Substitutions in a nanobody directed at a Nocardia SRPBCC family protein

A threonine on a β-strand near the N terminus marks the site studied here on the target, an SRPBCC family protein from Nocardia. Nearby loops present proline, alanine and valine to the binder, a 120-residue nanobody (VHH). All structures and binding outcomes described here come from computation, and none from experiment.

Target sequence: MIENIHERTISAPAAQVGELIDKVAVPGNSLWPSPAWPPLELDGPLAAGAAGGHGSVPYTCTAYRPGEFVEFTFAPGFMLDGTHVFEVIDKGAVSSLRHVIRAETRGLSGLLGWHLAVRPLHDALLEELLDNAETAVGTPPEPYRRPVRAQFLYWVSLRLGLD

Starting nanobody: EVQLVESGGGLVQPGGSLTLSCAASGFTFSRYVMAWYRQAPGKKRELVAGVTLVGSTNYMDSVKGRFTISRDNAKNSVYLQMNSLRAEDTAVYYCAAIRAGRRADFSIYWGQGTLVTVSS

This is the structural model for those sequences.
């Protein structure tokens, strides 16, 4: 069982941050860190049942509460068996944007693939996404600086057409 | 030393108006989300209105259209204009300064409060 959490307090009310997650799959949205990372694409508007993913990571939306919560379930046979979730948490004059993976790895290859490649890339993507959230509400942070290993894996993934 | 000093509270008739002011010192005011909270006797402290670093505002539903929050970064001050006051607006009003940290962290500074009483 893996649990990977990325969270940041955003200097805006929950309704404003919620608009960002509602558009996460819309081309040109301000949240998902494109074009540096493969875009999140779905076969229809964001809603339960919409299928897609980003890059080589396939999933389907399995729950959606506009402005608050988006759950994606990884496709059957993917190296992770479980979910990843965006959630907006109301903290009054500010809010928190959280992303959580809760999944089992499929076999030893899934376990090794997670720790060696997927997690470092995922961690970088999500921290850059959270930087985008702060920028979108007018409070740009000091940019996330990728660890050397993550930058190397990113460069390799671009050369191989991987995520 | 961080200080938030509220003023402008008092006794007012229903339908009346008050302007609350909060003067801030001891921190870089322009880097903080500013807010007014209130607490009636026996109730939890609740957000009334907030204003972000870039001037975006938000209000609790029961005060929308009646209250206006504003900030003046040159004077390190935040204001709450309260119009069409009702008995249920009676509370101690607190100025708050909020700075988001990285991750889930944030910090909040509180003023001492100013009492607003709306007499029936």
């Amino acid at each position: 069982m893996i649990e990977n959490i990325h969270e940041r307090t955003i200097s805006a009310p929950a309704a404003q941050v919620g608009e960002l997650i509602d558009k996460v799959a819309v081309p040109g949205n301000s949240l998902w860190p494109s074009p540096a990372w493969p875009p999140l694409e779905l076969d229809g508007p964001l809603a339960a049942g919409a299928a897609g993913g980003h890059g080589s990571v396939p999933y389907t939306c399995t729950a959606y509460r506009p402005g608050e919560f988006v759950e994606f379930t990884f496709a059957p046979g993917f190296m992770l068996d479980g979910t990843h979730v965006f959630e907006v948490i109301d903290k009054g004059a500010v809010s928190s944007l959280r992303h959580v993976i809760r999944a089992e790895t499929r076999g030893l290859s899934g376990l090794l693939g997670w720790h060696l490649a997927v997690r470092p890339l995922h961690d970088a993507l999500l921290e850059e996404l959270l930087d985008n959230a702060e920028t979108a509400v007018g409070t740009p942070p000091e940019p996330y600086r990728r660890p050397v290993r993550a930058q190397f894996l990113y460069w390799v993934s671009l050369r191989l057409g991987l995520d | 030393e961080v200080q938030l000093v509220e003023s402008g509270g008092g006794l007012v008739q229903p339908g009346g108006s008050l302007t609350l002011s909060c003067a801030a010192s001891g921190f870089t005011f322009s880097r903080y989300v500013m807010a007014w909270y209130r607490q009636a006797p026996g109730k939890k402290r609740e957000l009334v209105a907030g204003v972000t670093l870039v001037g975006s505002t938000n209000y609790m539903d029961s005060v929308k259209g009646r209250f206006t929050i504003s900030r003046d970064n040159a004077k390190n001050s935040v204001y709450l204009q309260m119009n069409s006051l009702r008995a249920e607006d009676t509370a101690v009003y607190y100025c708050a300064a909020i700075r988001a940290g990285r991750r889930a962290d944030f910090s909040i500074y509180w003023g001492q409060g100013t009492l607003v009483t709306v007499s029936s």

Numbering is sequential along each chain and follows no antibody scheme. In the starting model, the nanobody's third binding loop, CDR3, makes backbone hydrogen bonds with that threonine, target Thr9. Binder Val33, Ile98 and Phe106 gather around target Val94, while CDR2 reaches target Pro13, Gly138 and Thr139. Every substitution is made in the template, meaning the best nanobody so far.

Round 1. With p.Val33Ile/p.Asp105Asn, computed binding goes down sharply. In the template, Val33 of CDR1 rests against target Ser11, Ala93 and Val94, and the backbone of Asp105 in CDR3 hydrogen-bonds to target Thr9. The variant cannot be placed reliably on the target, so the effects of added bulk and lost charge remain unresolved.

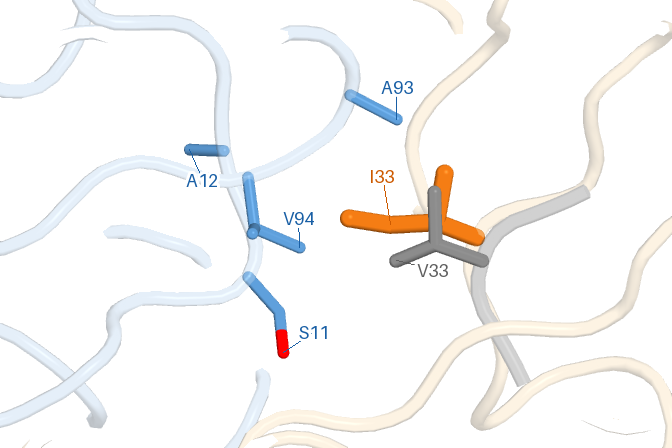
Binder p.Val33Ile beside target Ser11, Ala93 and Val94, with the old side chain gray, the new one orange and target residues blue. Throughout, dashed lines are the polar contacts of just the one model drawn; the text goes by what most predictions agree on, which may be fewer bonds.

Round 2. The p.Ala104Met variant is far less likely to bind, by the model. Ala104 in CDR3 touches target Glu7, and its backbone hydrogen-bonds to target Thr9 and Lys91. No dependable complex emerges with methionine, perhaps because a long side chain lacks room where the loop runs so close to the target.

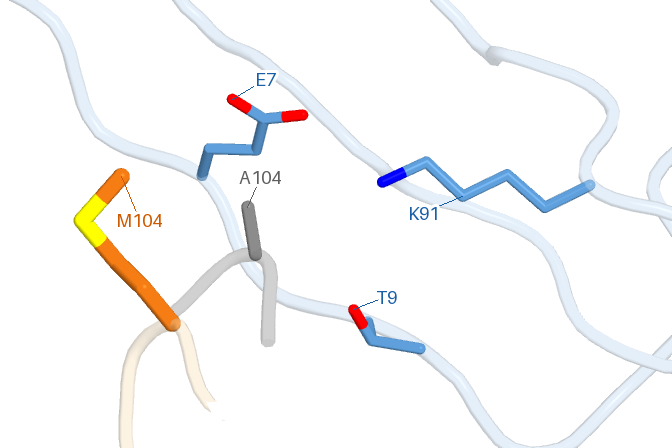
Binder p.Ala104Met, overlaid on the earlier design's pose, with target Glu7, Thr9 and Lys91.

Round 3. The CDR2 pair p.Thr52Ile/p.Asn58Thr is predicted to diminish binding greatly. Binder Thr52 only grazes target Ser11, Ala12 and Pro13, while Asn58 leans on that proline. The variant's position on the target is uncertain, and neither substitution can be blamed alone.

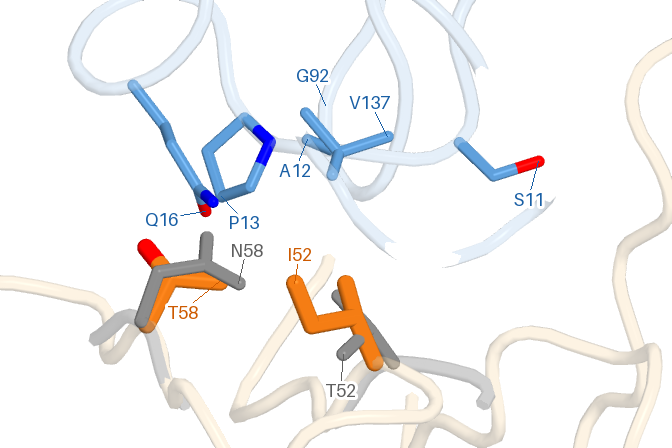
Binder p.Thr52Ile/p.Asn58Thr near target Ser11, Ala12, Pro13 and Gln16.

Round 4. Computed binding goes up with p.Ser56Val, which joins the template. Serine at this CDR2 position hardly reaches target Gln16, whereas valine sits against both Gln16 and Pro13. A branched, nonpolar side chain probably covers the proline ring better than a small hydroxyl group can.

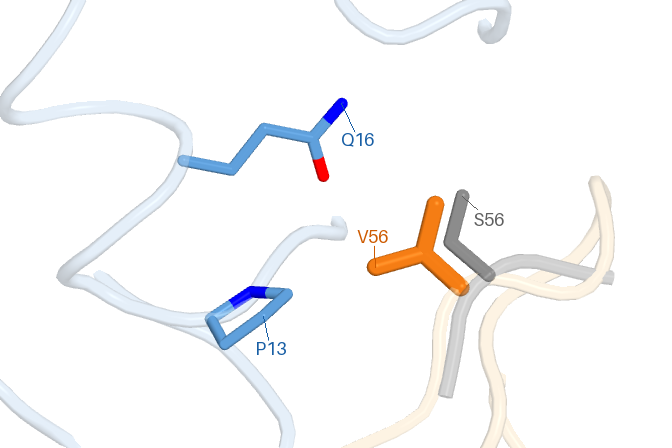
Binder p.Ser56Val with target Pro13 and Gln16.

Round 5. In CDR3, p.Ala100Gln/p.Arg103Gln is computed to be unfavorable. Gln100 keeps alanine's contact with target Thr9 and adds hydrogen bonds to that residue's backbone and to target Ser11 and Glu134. Gln103 preserves the backbone pairing with Thr9 but loses arginine's salt bridge to target Glu127. The new bonds may not repay the lost charge pair and the cost of taking polar groups out of water.

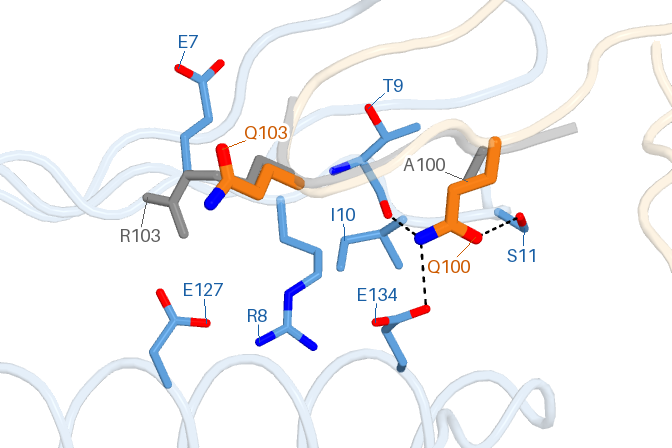
Binder p.Ala100Gln/p.Arg103Gln among target Thr9, Ser11, Glu127 and Glu134.

Round 6. A nanobody carrying p.Gly50Met/p.Phe106Asn is less likely to bind, by the model. Met50 in CDR2 reaches target Ala93, where glycine makes no lasting contact. In CDR3, Asn106 trades the phenyl ring's packing against target Thr9, Lys91 and Val94 for a hydrogen bond to Lys91. Backbone pairing with Thr9 also moves from binder Arg103 to Gly101, and binder Ala104 leaves target Glu7, suggesting that the loop slips along the strand.

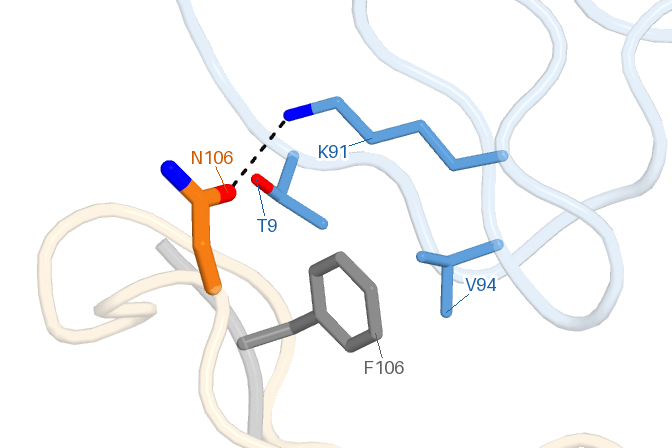
Binder p.Phe106Asn with target Thr9, Lys91 and Val94.

Round 7. The pair p.Ala104Gly/p.Phe106Leu lowers computed binding. Gly104 retains its backbone bond to target Thr9 but lacks alanine's contact with target Glu7. Leu106 still meets target Thr9 and Val94 but misses Lys91. Binder Arg103 and Asp105 lose their backbone bonds to Thr9, possibly because the trimmed loop is more flexible and less well supported.

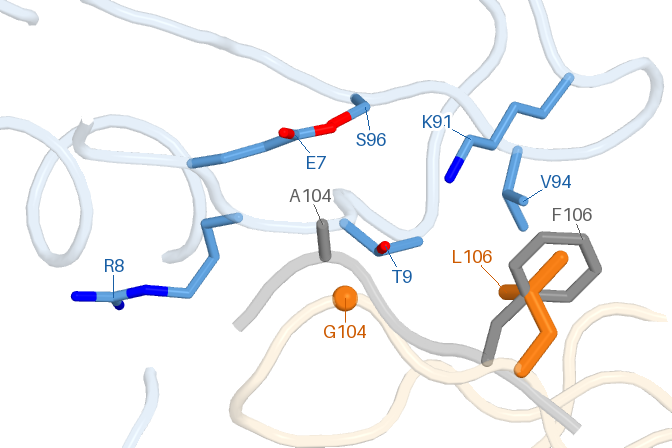
Binder p.Ala104Gly/p.Phe106Leu near target Glu7, Thr9, Lys91 and Val94.

Round 8. On its own, p.Asn58Tyr is computed to be strongly unfavorable. Tyrosine keeps the CDR2 contact with target Pro13, extends to target Ala93 and hydrogen-bonds to its backbone, while binder Val33 parts from target Val94. That loss hints at disturbed packing nearby, but the contacts do not explain so large a drop.

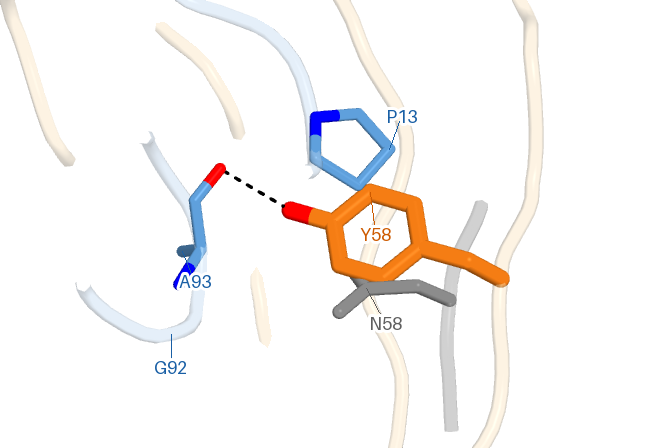
Binder p.Asn58Tyr with target Pro13, Gly92 and Ala93.

Round 9. At the same position, p.Asn58His is predicted to diminish binding. Histidine lies against target Pro13 just as asparagine does, so the contacts offer no reason for the decline.

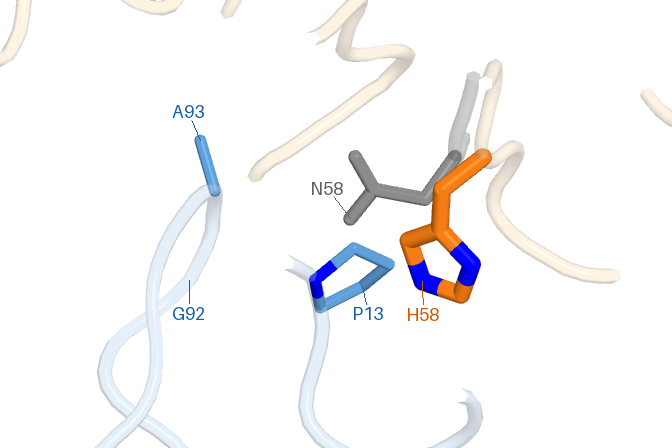
Binder p.Asn58His with target Pro13, Gly92 and Ala93.

Round 10. In CDR3, p.Ile98Val/p.Asp105His is predicted to boost binding, and both substitutions enter the template alongside Val56. Valine, one carbon smaller than isoleucine, still touches target Val94, and His105 keeps the backbone bond to target Thr9. These unchanged contacts reveal neither why the pair helps nor which member is responsible.

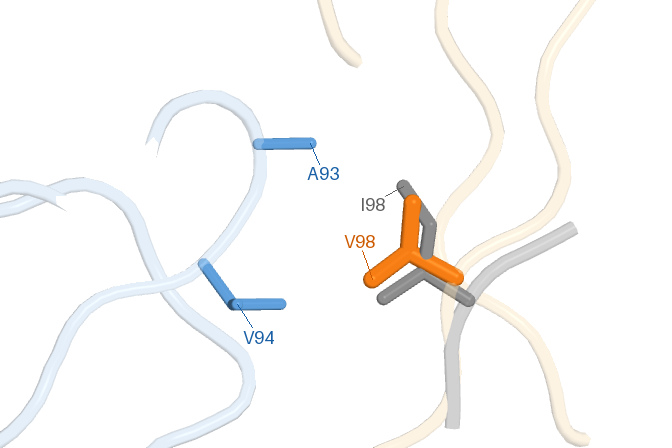
Binder p.Ile98Val beside target Ala93 and Val94.

Round 11. Computed binding falls steeply with p.Asn58Tyr/p.Phe106Gly. Tyr58 again adds packing and a hydrogen bond at target Ala93. Gly106, lacking a side chain, merely brushes target Thr9 and Lys91 and gives up Val94. As in round 6, pairing with Thr9 passes from binder Arg103 to Gly101, and binder Ala104 separates from target Glu7.

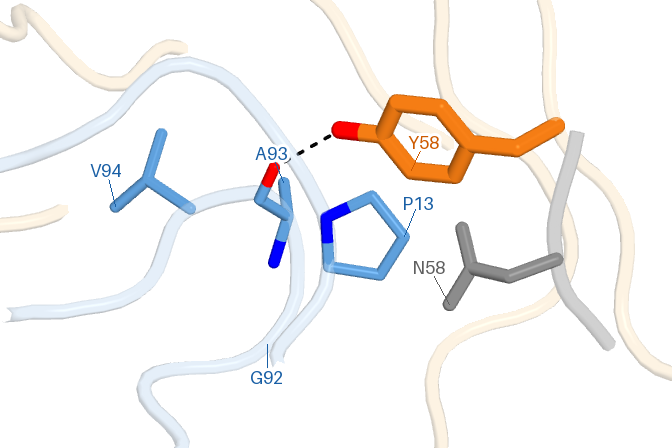
Binder p.Asn58Tyr near target Pro13, Gly92, Ala93 and Val94.

Round 12. By the model, p.Val33Glu/p.Phe106Gln leaves the nanobody much less likely to bind. Both original side chains are hydrophobic and press on target Val94. A charged group and a polar amide probably suit that surface poorly, although no trustworthy arrangement of the variant complex is available to confirm this.

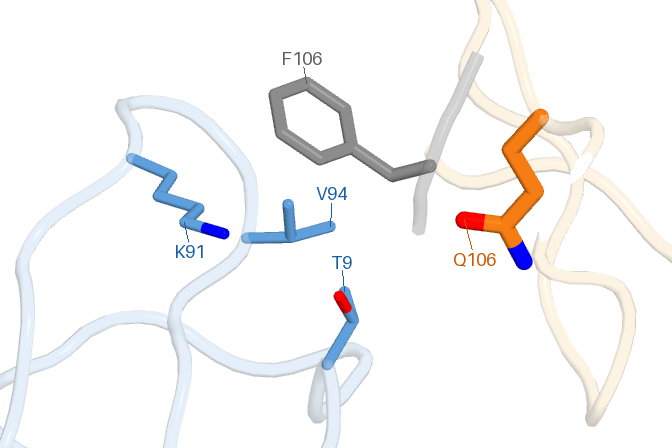
Binder p.Phe106Gln, overlaid on the earlier design's pose, with target Thr9, Lys91 and Val94.

Round 13. The combination p.His105Asp/p.Phe106Gly is computed to be unfavorable. Neither new residue holds a stable contact, so the backbone bond from position 105 to target Thr9 disappears along with the ring's packing. Pairing with Thr9 again shifts to binder Gly101, and binder Arg102 comes near target Arg8, where the positive charges may repel.

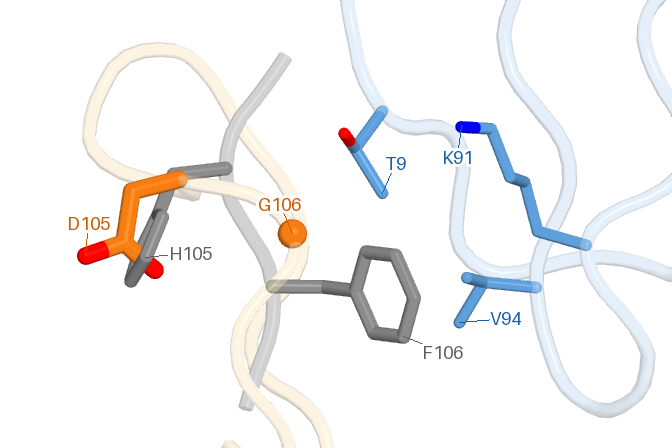
Binder p.His105Asp/p.Phe106Gly with target Thr9, Lys91 and Val94.

Round 14. With p.Phe106Gly alone, computed binding goes down. The ring's contacts with target Thr9, Lys91 and Val94 vanish, and the altered pairing and close arginines of round 13 recur. Replacing the ring with glycine is thus enough to rearrange the modelled loop, which suggests that Phe106 helps hold CDR3 in register with the target strand.

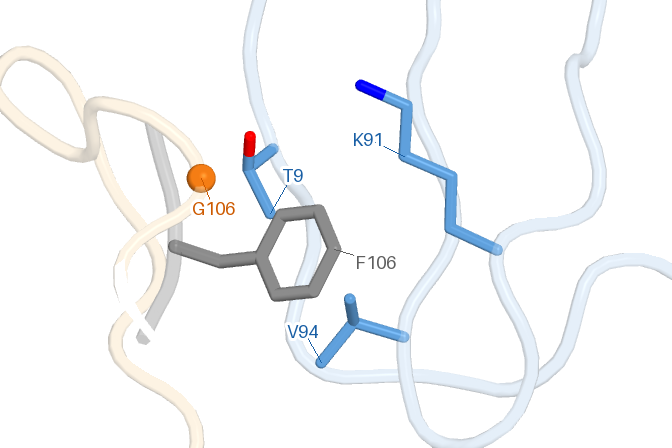
Binder p.Phe106Gly with target Thr9, Lys91 and Val94.

Round 15. The p.Asn58Tyr/p.His105Asp variant is more likely to bind, by the model, and becomes the template. Tyr58 keeps target Pro13 and gains packing on target Ala93 and a hydrogen bond to its backbone. The restored Asp105 bonds to target Thr9 as histidine does. This sequence differs from the round 8 variant only in having Val98 for Ile98, so the value of tyrosine appears to depend on position 98. The smaller residue may let the target's Ala93–Val94 loop settle against the tyrosine.

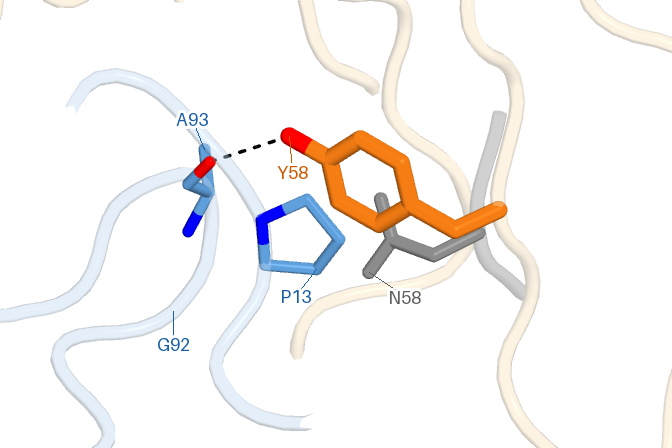
Binder p.Asn58Tyr beside target Pro13, Gly92 and Ala93.

Round 16. In CDR2, p.Leu53His is predicted to diminish binding severely. Histidine touches target Thr139 as leucine does, but the nanobody moves on the target. Binder Thr52 gains contact with target Ser11 and Thr139, and binder Gly101 pairs with target Thr9. Meanwhile, binder Val33 loses target Ser11 and Ala93, and framework Leu47 loses target Gly92. The flat, polar ring may fit here only at the expense of central packing.

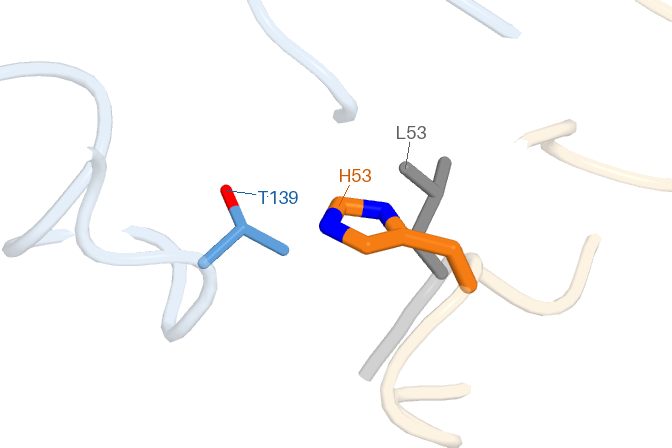
Binder p.Leu53His at target Thr139, with the old binder overlaid on the new pose.

The best design overall is that of round 15, which carries p.Ser56Val/p.Asn58Tyr/p.Ile98Val relative to the start. Its computed binding is far better than that of the starting nanobody, and its interface is predicted with confidence.

Final nanobody: EVQLVESGGGLVQPGGSLTLSCAASGFTFSRYVMAWYRQAPGKKRELVAGVTLVGVTYYMDSVKGRFTISRDNAKNSVYLQMNSLRAEDTAVYYCAAVRAGRRADFSIYWGQGTLVTVSS

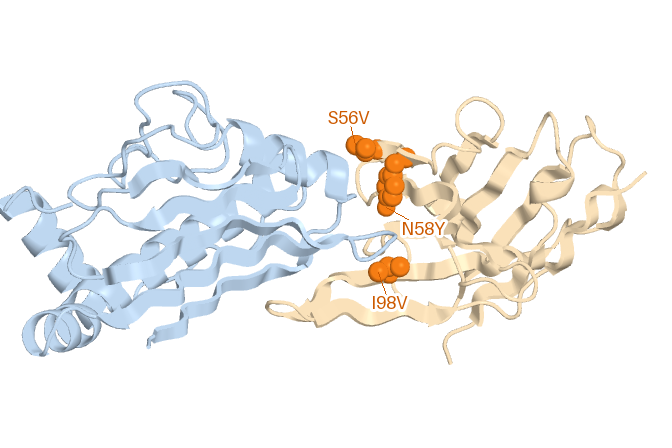
The whole final complex, with the target pale blue, the binder pale orange and the side chains that differ from the start as orange spheres.

For this target, the predictions favor a CDR3 whose backbone at positions 103 to 105 hydrogen-bonds to target Thr9. That arrangement fares best with a small alanine at 104 and a phenyl ring at 106 against target Lys91 and Val94. Position 105 acts through its backbone and accepts aspartate or histidine. Around target Gly92, Ala93 and Val94, the preferred binder surface is largely aliphatic, formed by Val33, Leu47 and Val98, with Tyr37 and Tyr58 hydrogen-bonding to the Ala93 backbone. Tyr58 is favored only in the company of Val98 and Phe106. In CDR2, nonpolar Leu53 and Val54 cover target Thr139 and Gly138. Valine at 56 helps when introduced near target Pro13, although it is not among the main contacts of the final model.

The predictions disfavor methionine at 104, histidine at 53 or 58, and every tested variant lacking Phe106. Substitutions at 33, 50, 52, 100 and 103 also fare poorly, but are tested only in pairs, so their individual costs are unknown. Extra hydrogen bonds do not by themselves raise computed binding, and the favored designs keep both the CDR3 register at target Thr9 and the nonpolar packing around target Val94.